Client: The target is a lipocalin-like protein from Flavobacterium, with this sequence: MKKTTLLLLVLFSLFSCEEDVKFNNPSIQGMKNNVFWRAVDSRATLLSDGSLLIEAYTANEVLTLKTSSNNLDLYQLGQNNLETAVFLSSKEGNQVMYRTGTDIGAGQIIIEKYDEINKTVTGTFKFNAKNIDAFELVDPILSLQQGVFYKIPVGLQIP

The starting design is a 64-residue minibinder: SEEELEEILEEFLEEYVENGKDEPVIIDKNDNPAFFLINDGYVYISYKGKEYKIPLEEALKLLQ

The predicted pose of the binder on its target:
């Protein structure tokens, strides 16, 4: 009986227009300014200095996470320019950039698994980033919370 | 299927209720990931190419 009740709720949801999104495993998602946000494409790059870049895309947005290594660790954001989060939005013909850096924003990136065999990276992130060109009438803060990146393919960067 | 969704959602909710864990990723029996997020009284789910937004109170009825 309990499962029937939830099944009915899900069935009613499915009677409305269903959007089939091409689901790629990997996935990057979270809550952006308290609104669910999920990338439609993603990739990671292991740089020659051992840094890791994780990039996530929508039609008009690019999220870039950078860690100073690919070790399974917690990387603090807002403390330096080696571990950073950058969010670029190109909505309404305007390009807006939010970032963390030394004394700018706060947060973390956690690498939970680095699969050397399958060349993927998995972990979590959360941050508050600042629009470095903000005016008083523009929201100067972007909050991305409860972030997950899952089995993101890692390629090598040619130096 | 709706049955697969209910099974994996119930697994997530059991961990959430019993252990205080909101694991962001749970793998189904066929090696498909399900992504879970709880925010503002809702469970957000991405699973097998579909997205769902279910009130947490309604989702918790699976455990009753």
């Amino acid at each position: 009986m309990k499962k029937t009740t939830l099944l009915l709720l899900v069935l009613f949801s499915l009677f409305s227009c269903e959007e089939d999104v091409k689901f790629n495993n990997p996935s990057i998602q979270g809550m952006k300014n308290n609104v669910f946000w999920r990338a439609v494409d993603s990739r990671a790059t292991l740089l020659s200095d051992g840094s890791l870049l994780i990039e996530a895309y929508t039609a008009n947005e690019v999220l870039t996470l950078k860690t100073s290594s690919n070790n399974l660790d917690l990387y603090q954001l807002g403390q330096n320019n080696l571990e950073t989060a950058v969010f670029l939005s190109s909505k309404e013909g305007n390009q807006v950039m939010y970032r963390t850096g030394t004394d700018i924003g706060a947060g973390q990136i956690i690498i939970e698994k680095y699969d050397e065999i399958n060349k993927t990276v998995t972990g979590t992130f959360k941050f508050n980033a600042k629009n470095i060109d903000a005016f008083e009438l523009v929201d100067p803060i972007l909050s991305l919370q409860q972030g997950v990146f899952y089995k993101i393919p890692v390629g090598l960067q040619i130096p | 299927s709706e049955e697969e969704l209910e099974e994996i959602l119930e697994e997530f909710l059991e961990e959430y209720v019993e252990n205080g864990k909101d694991e962001p990723v749970i793998i189904d029996k066929n090696d498909n990931p399900a992504f879970f997020l709880i925010n503002d009284g809702y469970v957000y789910i991405s699973y097998k190419g579909k997205e769902y937004k279910i009130p947490l109170e309604e989702a918790l009825k699976l455990l009753q």

What is the site like?

Consultant: It spans several target strands, nearby loops and the N-terminal helix, mixing hydrophobic and polar side chains. Every structure and effect on binding here comes from computation rather than experiment. Each round is compared with the reference, the best design so far.

Client: The first mutation is Q64E, at the binder's tail. The starting design has no reliable placement, so the glutamine's contacts are unknown. Does it improve binding, or is it a liability?

Consultant: It improves predicted binding and becomes the reference. E64 has no lasting contact with the target, so contacts don't explain the gain.

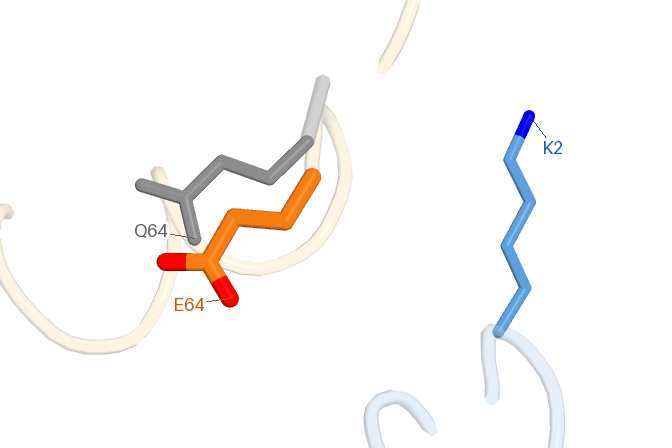
Q64E near target K2, with the old side chain gray, the new one orange and target residues blue. Only one of the repeated predictions is pictured each time, with dashes for its possible hydrogen bonds; the text counts only contacts that most of the models share.

Client: Binder P33, in strand 2, rests against target Y150. Is P33E a gain-of-affinity mutation?

Consultant: No, predicted affinity falls, and the binder has no dependable bound position. Proline's compact ring may suit the tyrosine better than a charged, flexible chain does here.

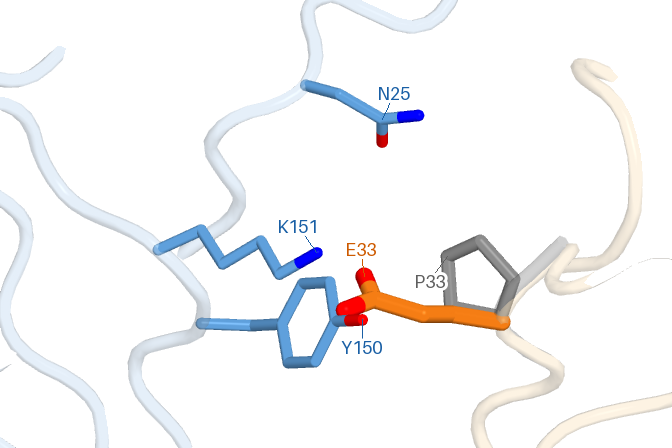
P33E laid onto the earlier design's pose, with target N25, Y150 and K151.

Client: Binder P24, in strand 1, lies against target V148. If the reference acquires P24M, which way would binding move?

Consultant: Downward, the prediction says. The variant's placement is uncertain, leaving no new contacts to show why methionine fares poorly.

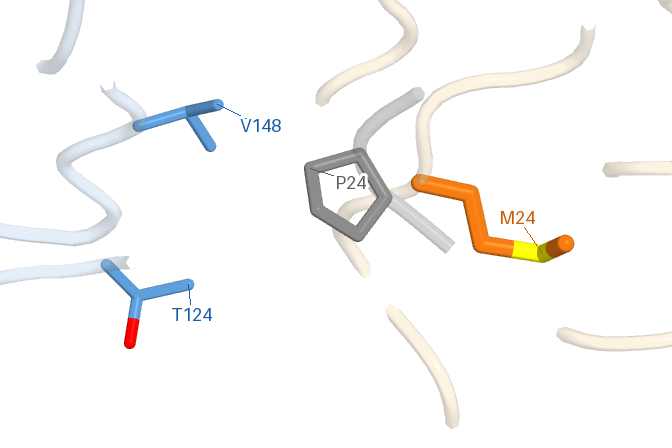
P24M with target T124 and V148.

Client: Its strand neighbor V25 leans on target Y150. Does V25T strengthen or weaken the complex?

Consultant: It greatly weakens the modelled complex, and no convincing arrangement remains. Threonine has nearly valine's shape but swaps a methyl for a hydroxyl, which suggests this spot needs a nonpolar surface.

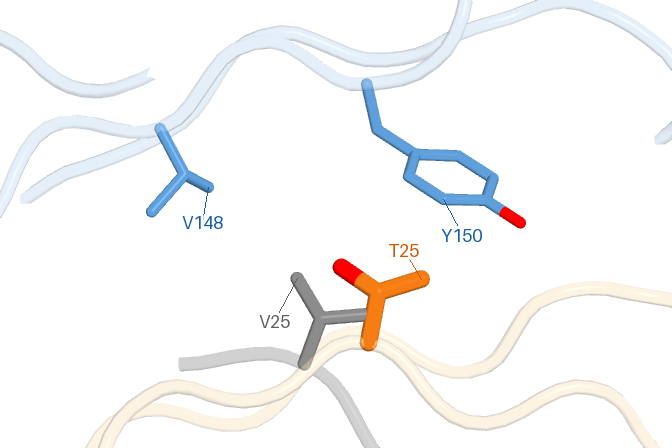
V25T with target V148 and Y150.

Client: Binder I54, in strand 4, grazes target L9 and S13. Is the I54K variant a stronger or weaker binder than the reference?

Consultant: Neither; it is predicted to be about on par and isn't kept. Lysine finds no steady partner. The binder shifts, its N39 gaining a hydrogen bond to target Q146 while its I27 leaves target Y150, changes that may cancel.

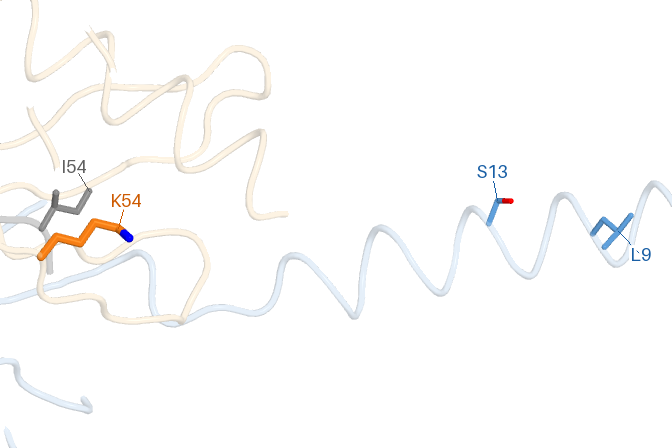
I54K with target L9 and S13.

Client: In the reference, that I27 in strand 1 still sits against target Y150. Does I27E help binding, or is it a liability?

Consultant: It helps predicted binding and is carried forward. E27 keeps the packing, adds a hydrogen bond to target Y150 and forms a salt bridge with target K151. Its methylenes probably stand in for isoleucine while the carboxylate satisfies the polar groups nearby.

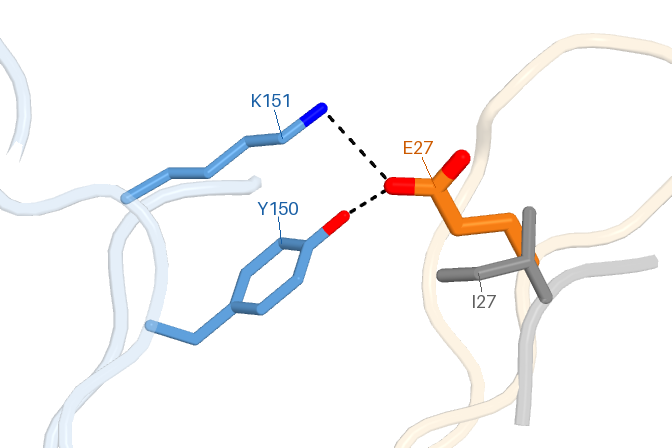
I27E with target Y150 and K151.

Client: Binder L37, in strand 2, nestles against target M31, F36 and Q146. Does L37V raise affinity?

Consultant: No, it reduces computed affinity. The binder moves, and valine retains target M31 and Q146 but misses F36. The shorter side chain probably fills this patch less well.

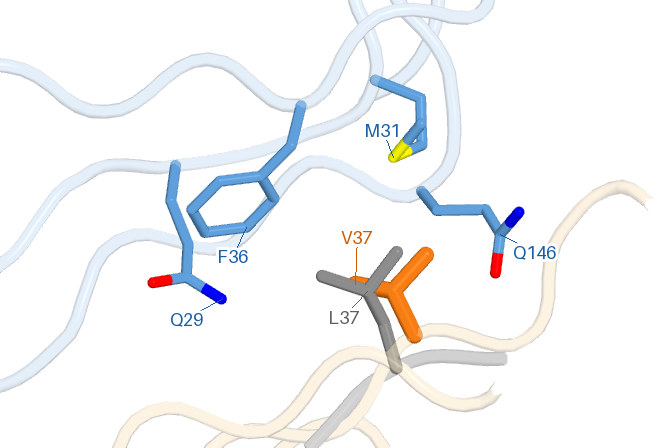
L37V with target Q29, M31, F36 and Q146.

Client: Binder loop residue D22 brushes target Q146, and E51 in binder strand 4 lies on target F23. Where would D22N/E51A send binding?

Consultant: Downward, by prediction. N22 still only brushes Q146, while A51 trades the F23 contact for a backbone-to-backbone hydrogen bond with target E19. In the shifted complex, binder E6 meets target T5 and binder E10 forms a salt bridge with target K2. However, binder E27 and L37 lose their packing on target Y150 and F36, respectively. Those losses may outweigh the gains, but neither mutation can be blamed alone.

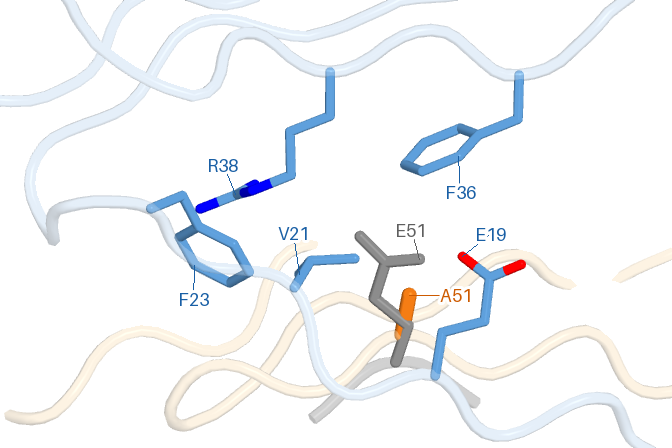
E51A with target E19, V21, F23, F36 and R38.

Client: Binder F35, in strand 2, covers target S27, Q29, V148 and Y150. Does F35W strengthen or weaken the complex?

Consultant: It is predicted to do neither, so phenylalanine stays. Tryptophan keeps those partners and reaches target R38, but the binder shifts and its Y44 comes off target M31. The larger ring seems to trade one contact for another.

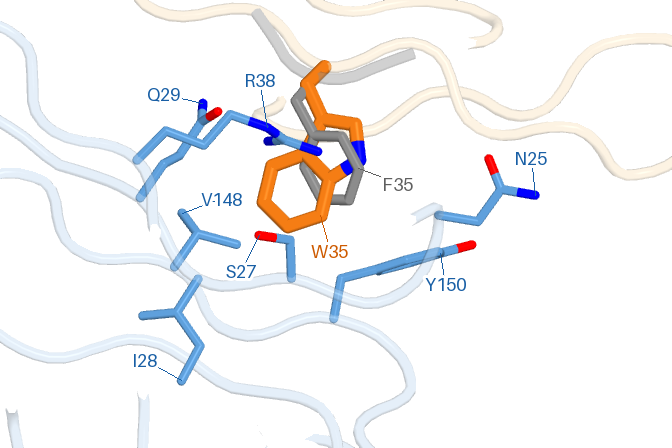
F35W with target residues including S27, Q29, R38, V148 and Y150.

Client: Back to binder L37, which contacts target M31, F36 and Q146. Is the L37G variant stronger or weaker than the reference?

Consultant: Far weaker in the prediction, with no trustworthy placement. Glycine removes the hydrophobic side chain and may also loosen the strand.

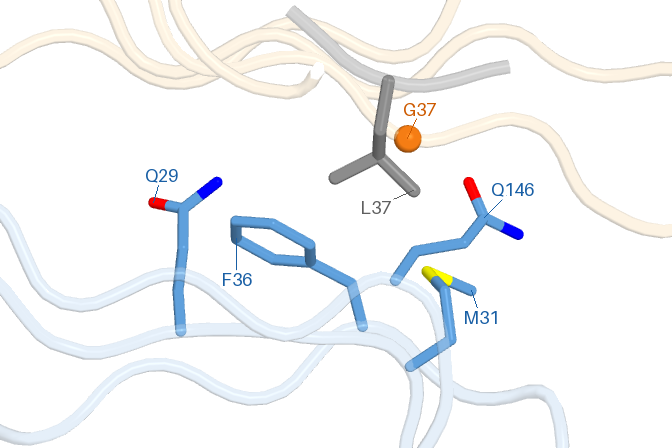
L37G with target Q29, M31, F36 and Q146.

Client: E27Y/K53M replaces the binder glutamate that holds target Y150 and K151, plus a strand 4 lysine with no regular partner. Improvement or liability?

Consultant: A large predicted liability, leaving the bound arrangement unresolved. Losing the glutamate's salt bridge and hydrogen bond is a plausible cause, though K53M could contribute.

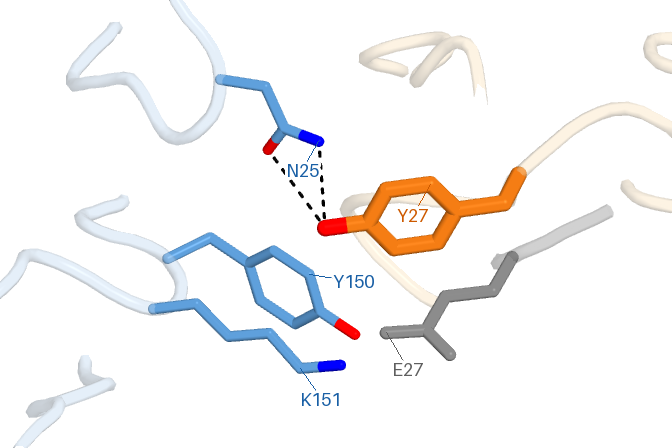
E27Y with target N25, Y150 and K151.

Client: D40, in a binder loop, only just reaches target N34. Is D40Q a gain-of-affinity mutation?

Consultant: Yes, predicted affinity improves, and this becomes the reference. The binder repositions, and Q40 hydrogen-bonds to the backbone of target N34. Glutamine is longer and, unlike aspartate, can donate a hydrogen bond; either feature may help.

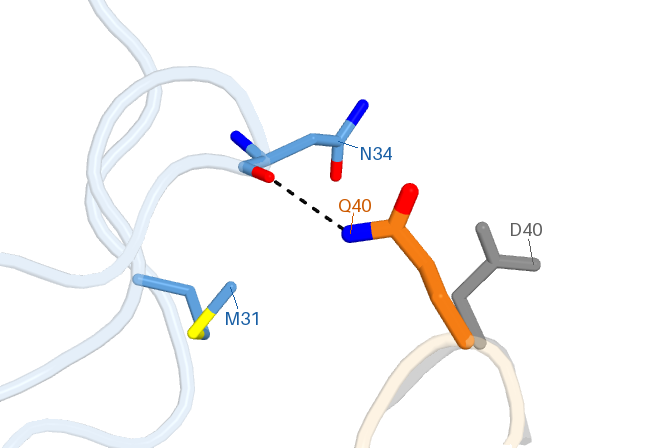
D40Q with target M31 and N34.

Client: Binder E23, in strand 1, has no persistent target contact. If the reference acquires E23V, which way would binding move?

Consultant: Probably nowhere; computed binding stays flat and the reference stands. The binder shifts, but valine finds no steady partner either.

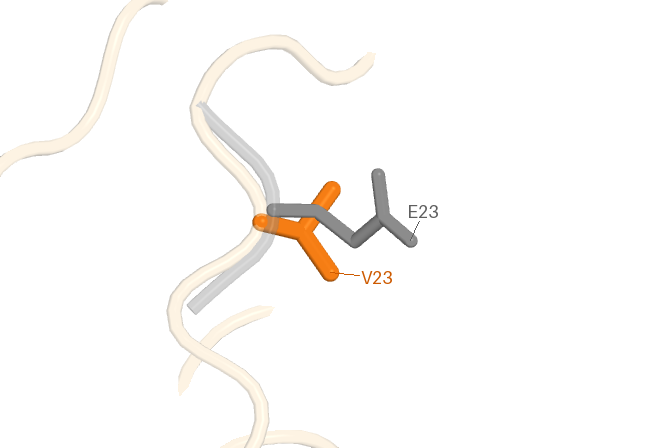
E23V with the old binder laid onto the new pose and no target residue close enough to draw.

Client: E23V/P24Q combines that mutation with replacing the binder proline on target V148. Does the pair strengthen or weaken the complex?

Consultant: It strengthens the modelled complex, and both mutations are kept. Q24 has no stable target contact, but the binder resettles: its V23 lies against target Q146, its D22 hydrogen-bonds to that same residue, and its S46 hydrogen-bonds to target Q29. Since E23V alone is neutral, P24Q matters, at least alongside valine. It may let the strand adjust, although P24M shows that simply removing proline isn't enough.

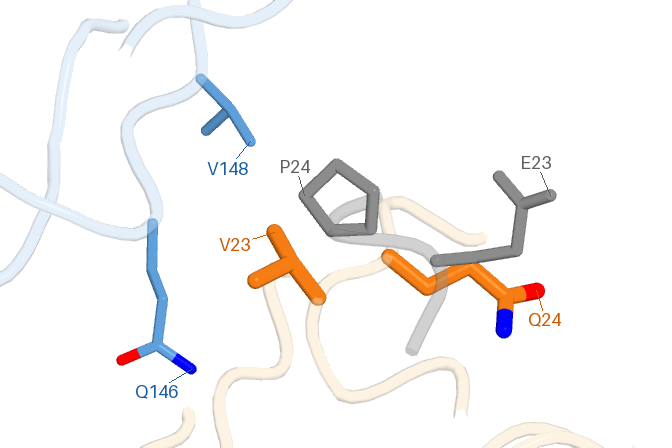
E23V/P24Q with target Q146 and V148, the old binder laid onto the new pose.

Client: Binder E6, in helix 1, touches and hydrogen-bonds to target T4, while binder D22 has its bond to target Q146. Is E6K/D22Y stronger or weaker than the reference?

Consultant: It is expected to be much weaker. K6 loses steady contact, and Y22 merely skims target Q146. The lost hydrogen bonds probably matter, but their shares can't be separated.

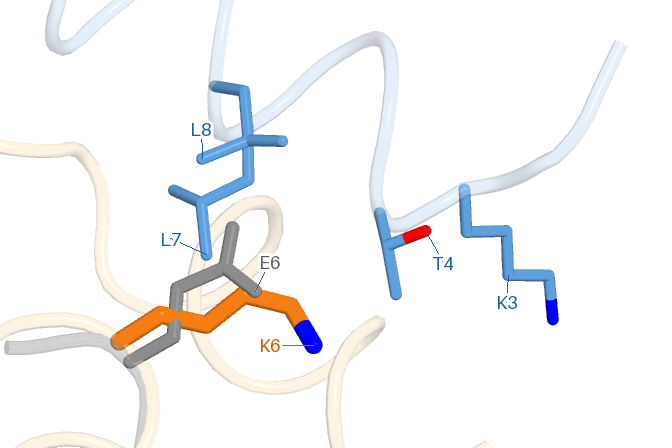
E6K with target K3, T4, L7 and L8.

Client: Binder loop residue K48 lightly contacts target E19, D20, V21 and F23. Does K48V improve binding or harm it?

Consultant: Neither; it is predicted to be neutral and isn't adopted. Valine just grazes target F23. The lysine apparently contributes little despite the acidic residues nearby.

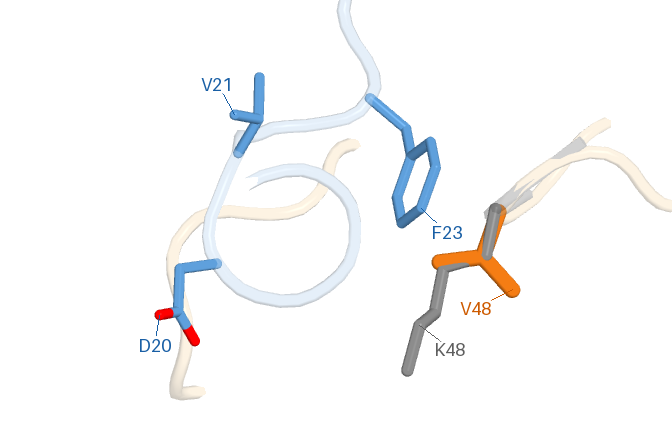
K48V with target D20, V21 and F23.

Client: Binder Q40 bonds to the backbone of target N34, and Y44 in binder strand 3 rests on target M31 and F36. Does Q40K/Y44H gain affinity?

Consultant: No, predicted affinity drops sharply. K40 hardly reaches target N34, and H44 has no consistent partner. Binder D22 and V25 gain packing on target Q146 and V148, respectively, but binder L37 leaves target G30, and binder N39 and S46 lose their hydrogen bonds. The damage seems to spread across the sheet, with neither mutation isolated as the cause.

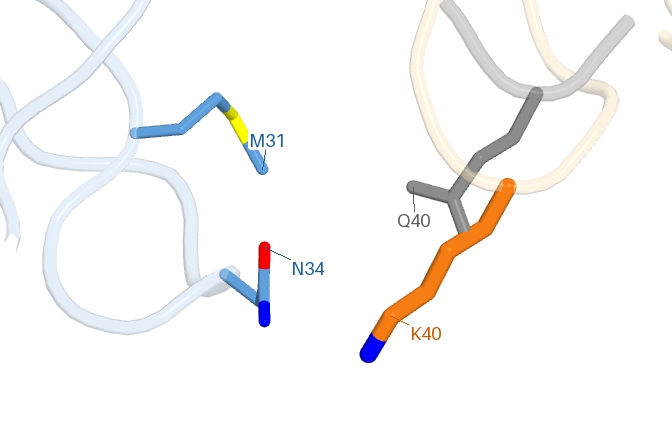
Q40K with target M31 and N34.

Client: Binder L37 now sits against target G30 and M31. With L37F, which direction would binding take?

Consultant: Downward, according to the prediction. F37 contacts target F23, M31, F36 and Q146. As the binder shifts, its K21 forms a salt bridge with target E112, and its D22 and V23 settle against target Q146 and T124. But binder E27 and F35 lose packing on target Y150 and Q29, respectively, and binder I38 loses its backbone hydrogen bond to target Q146. The bulkier ring probably displaces more useful contacts than it adds.

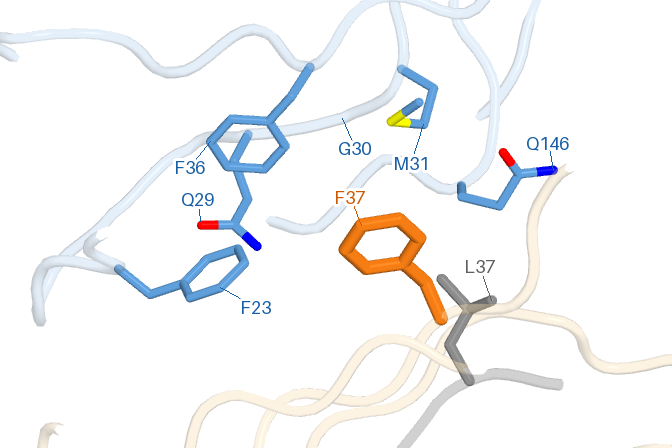
L37F with target F23, Q29, G30, M31, F36 and Q146.

Client: Which design comes out best overall?

Consultant: The one carrying E23V/P24Q/I27E/D40Q/Q64E. Its predicted binding is far better than the start's, and its interface is modelled with confidence. Its sequence is: SEEELEEILEEFLEEYVENGKDVQVIEDKNDNPAFFLINQGYVYISYKGKEYKIPLEEALKLLE

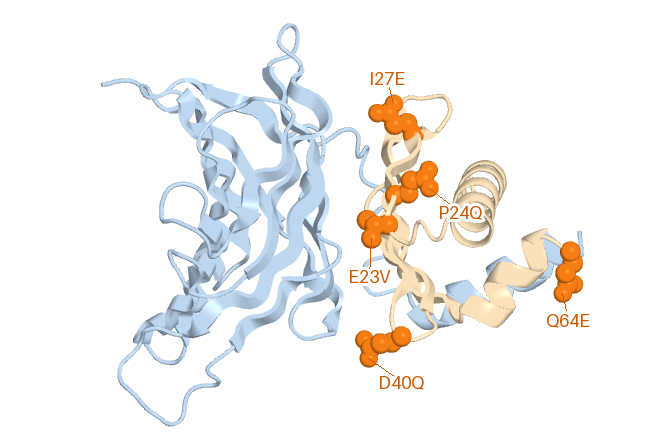
The final complex, with the target pale blue, the binder pale orange and side chains that differ from the start as orange spheres.

Client: So what does this target want from a binder?

Consultant: The predictions favor a sheet with nonpolar packing bordered by polar partners. Binder V25, P33 and F35 gather around target Y150, while glutamate at binder position 27 engages both Y150 and K151. Target M31 takes binder L37 and Y44, with leucine preferred over the smaller and larger residues tried at 37.

Around that core, they favor glutamine at binder position 40 for the backbone of target N34, and the binder's V23 and Q24 together. Binder D22, N39 and the I38 backbone hydrogen-bond to target Q146, and binder S46 to target Q29. Along the target's helix, T4 and K3 pair with the binder's acidic E6 and E10, while target L11 meets binder Y52 and I54. Glutamate at binder position 64 is favored for no evident reason.

The predictions tolerate F35W, K48V and I54K without benefit. They argue against adding polarity at binder position 25 or 33, resizing 37, or giving up established hydrogen bonds and core packing for new contacts elsewhere.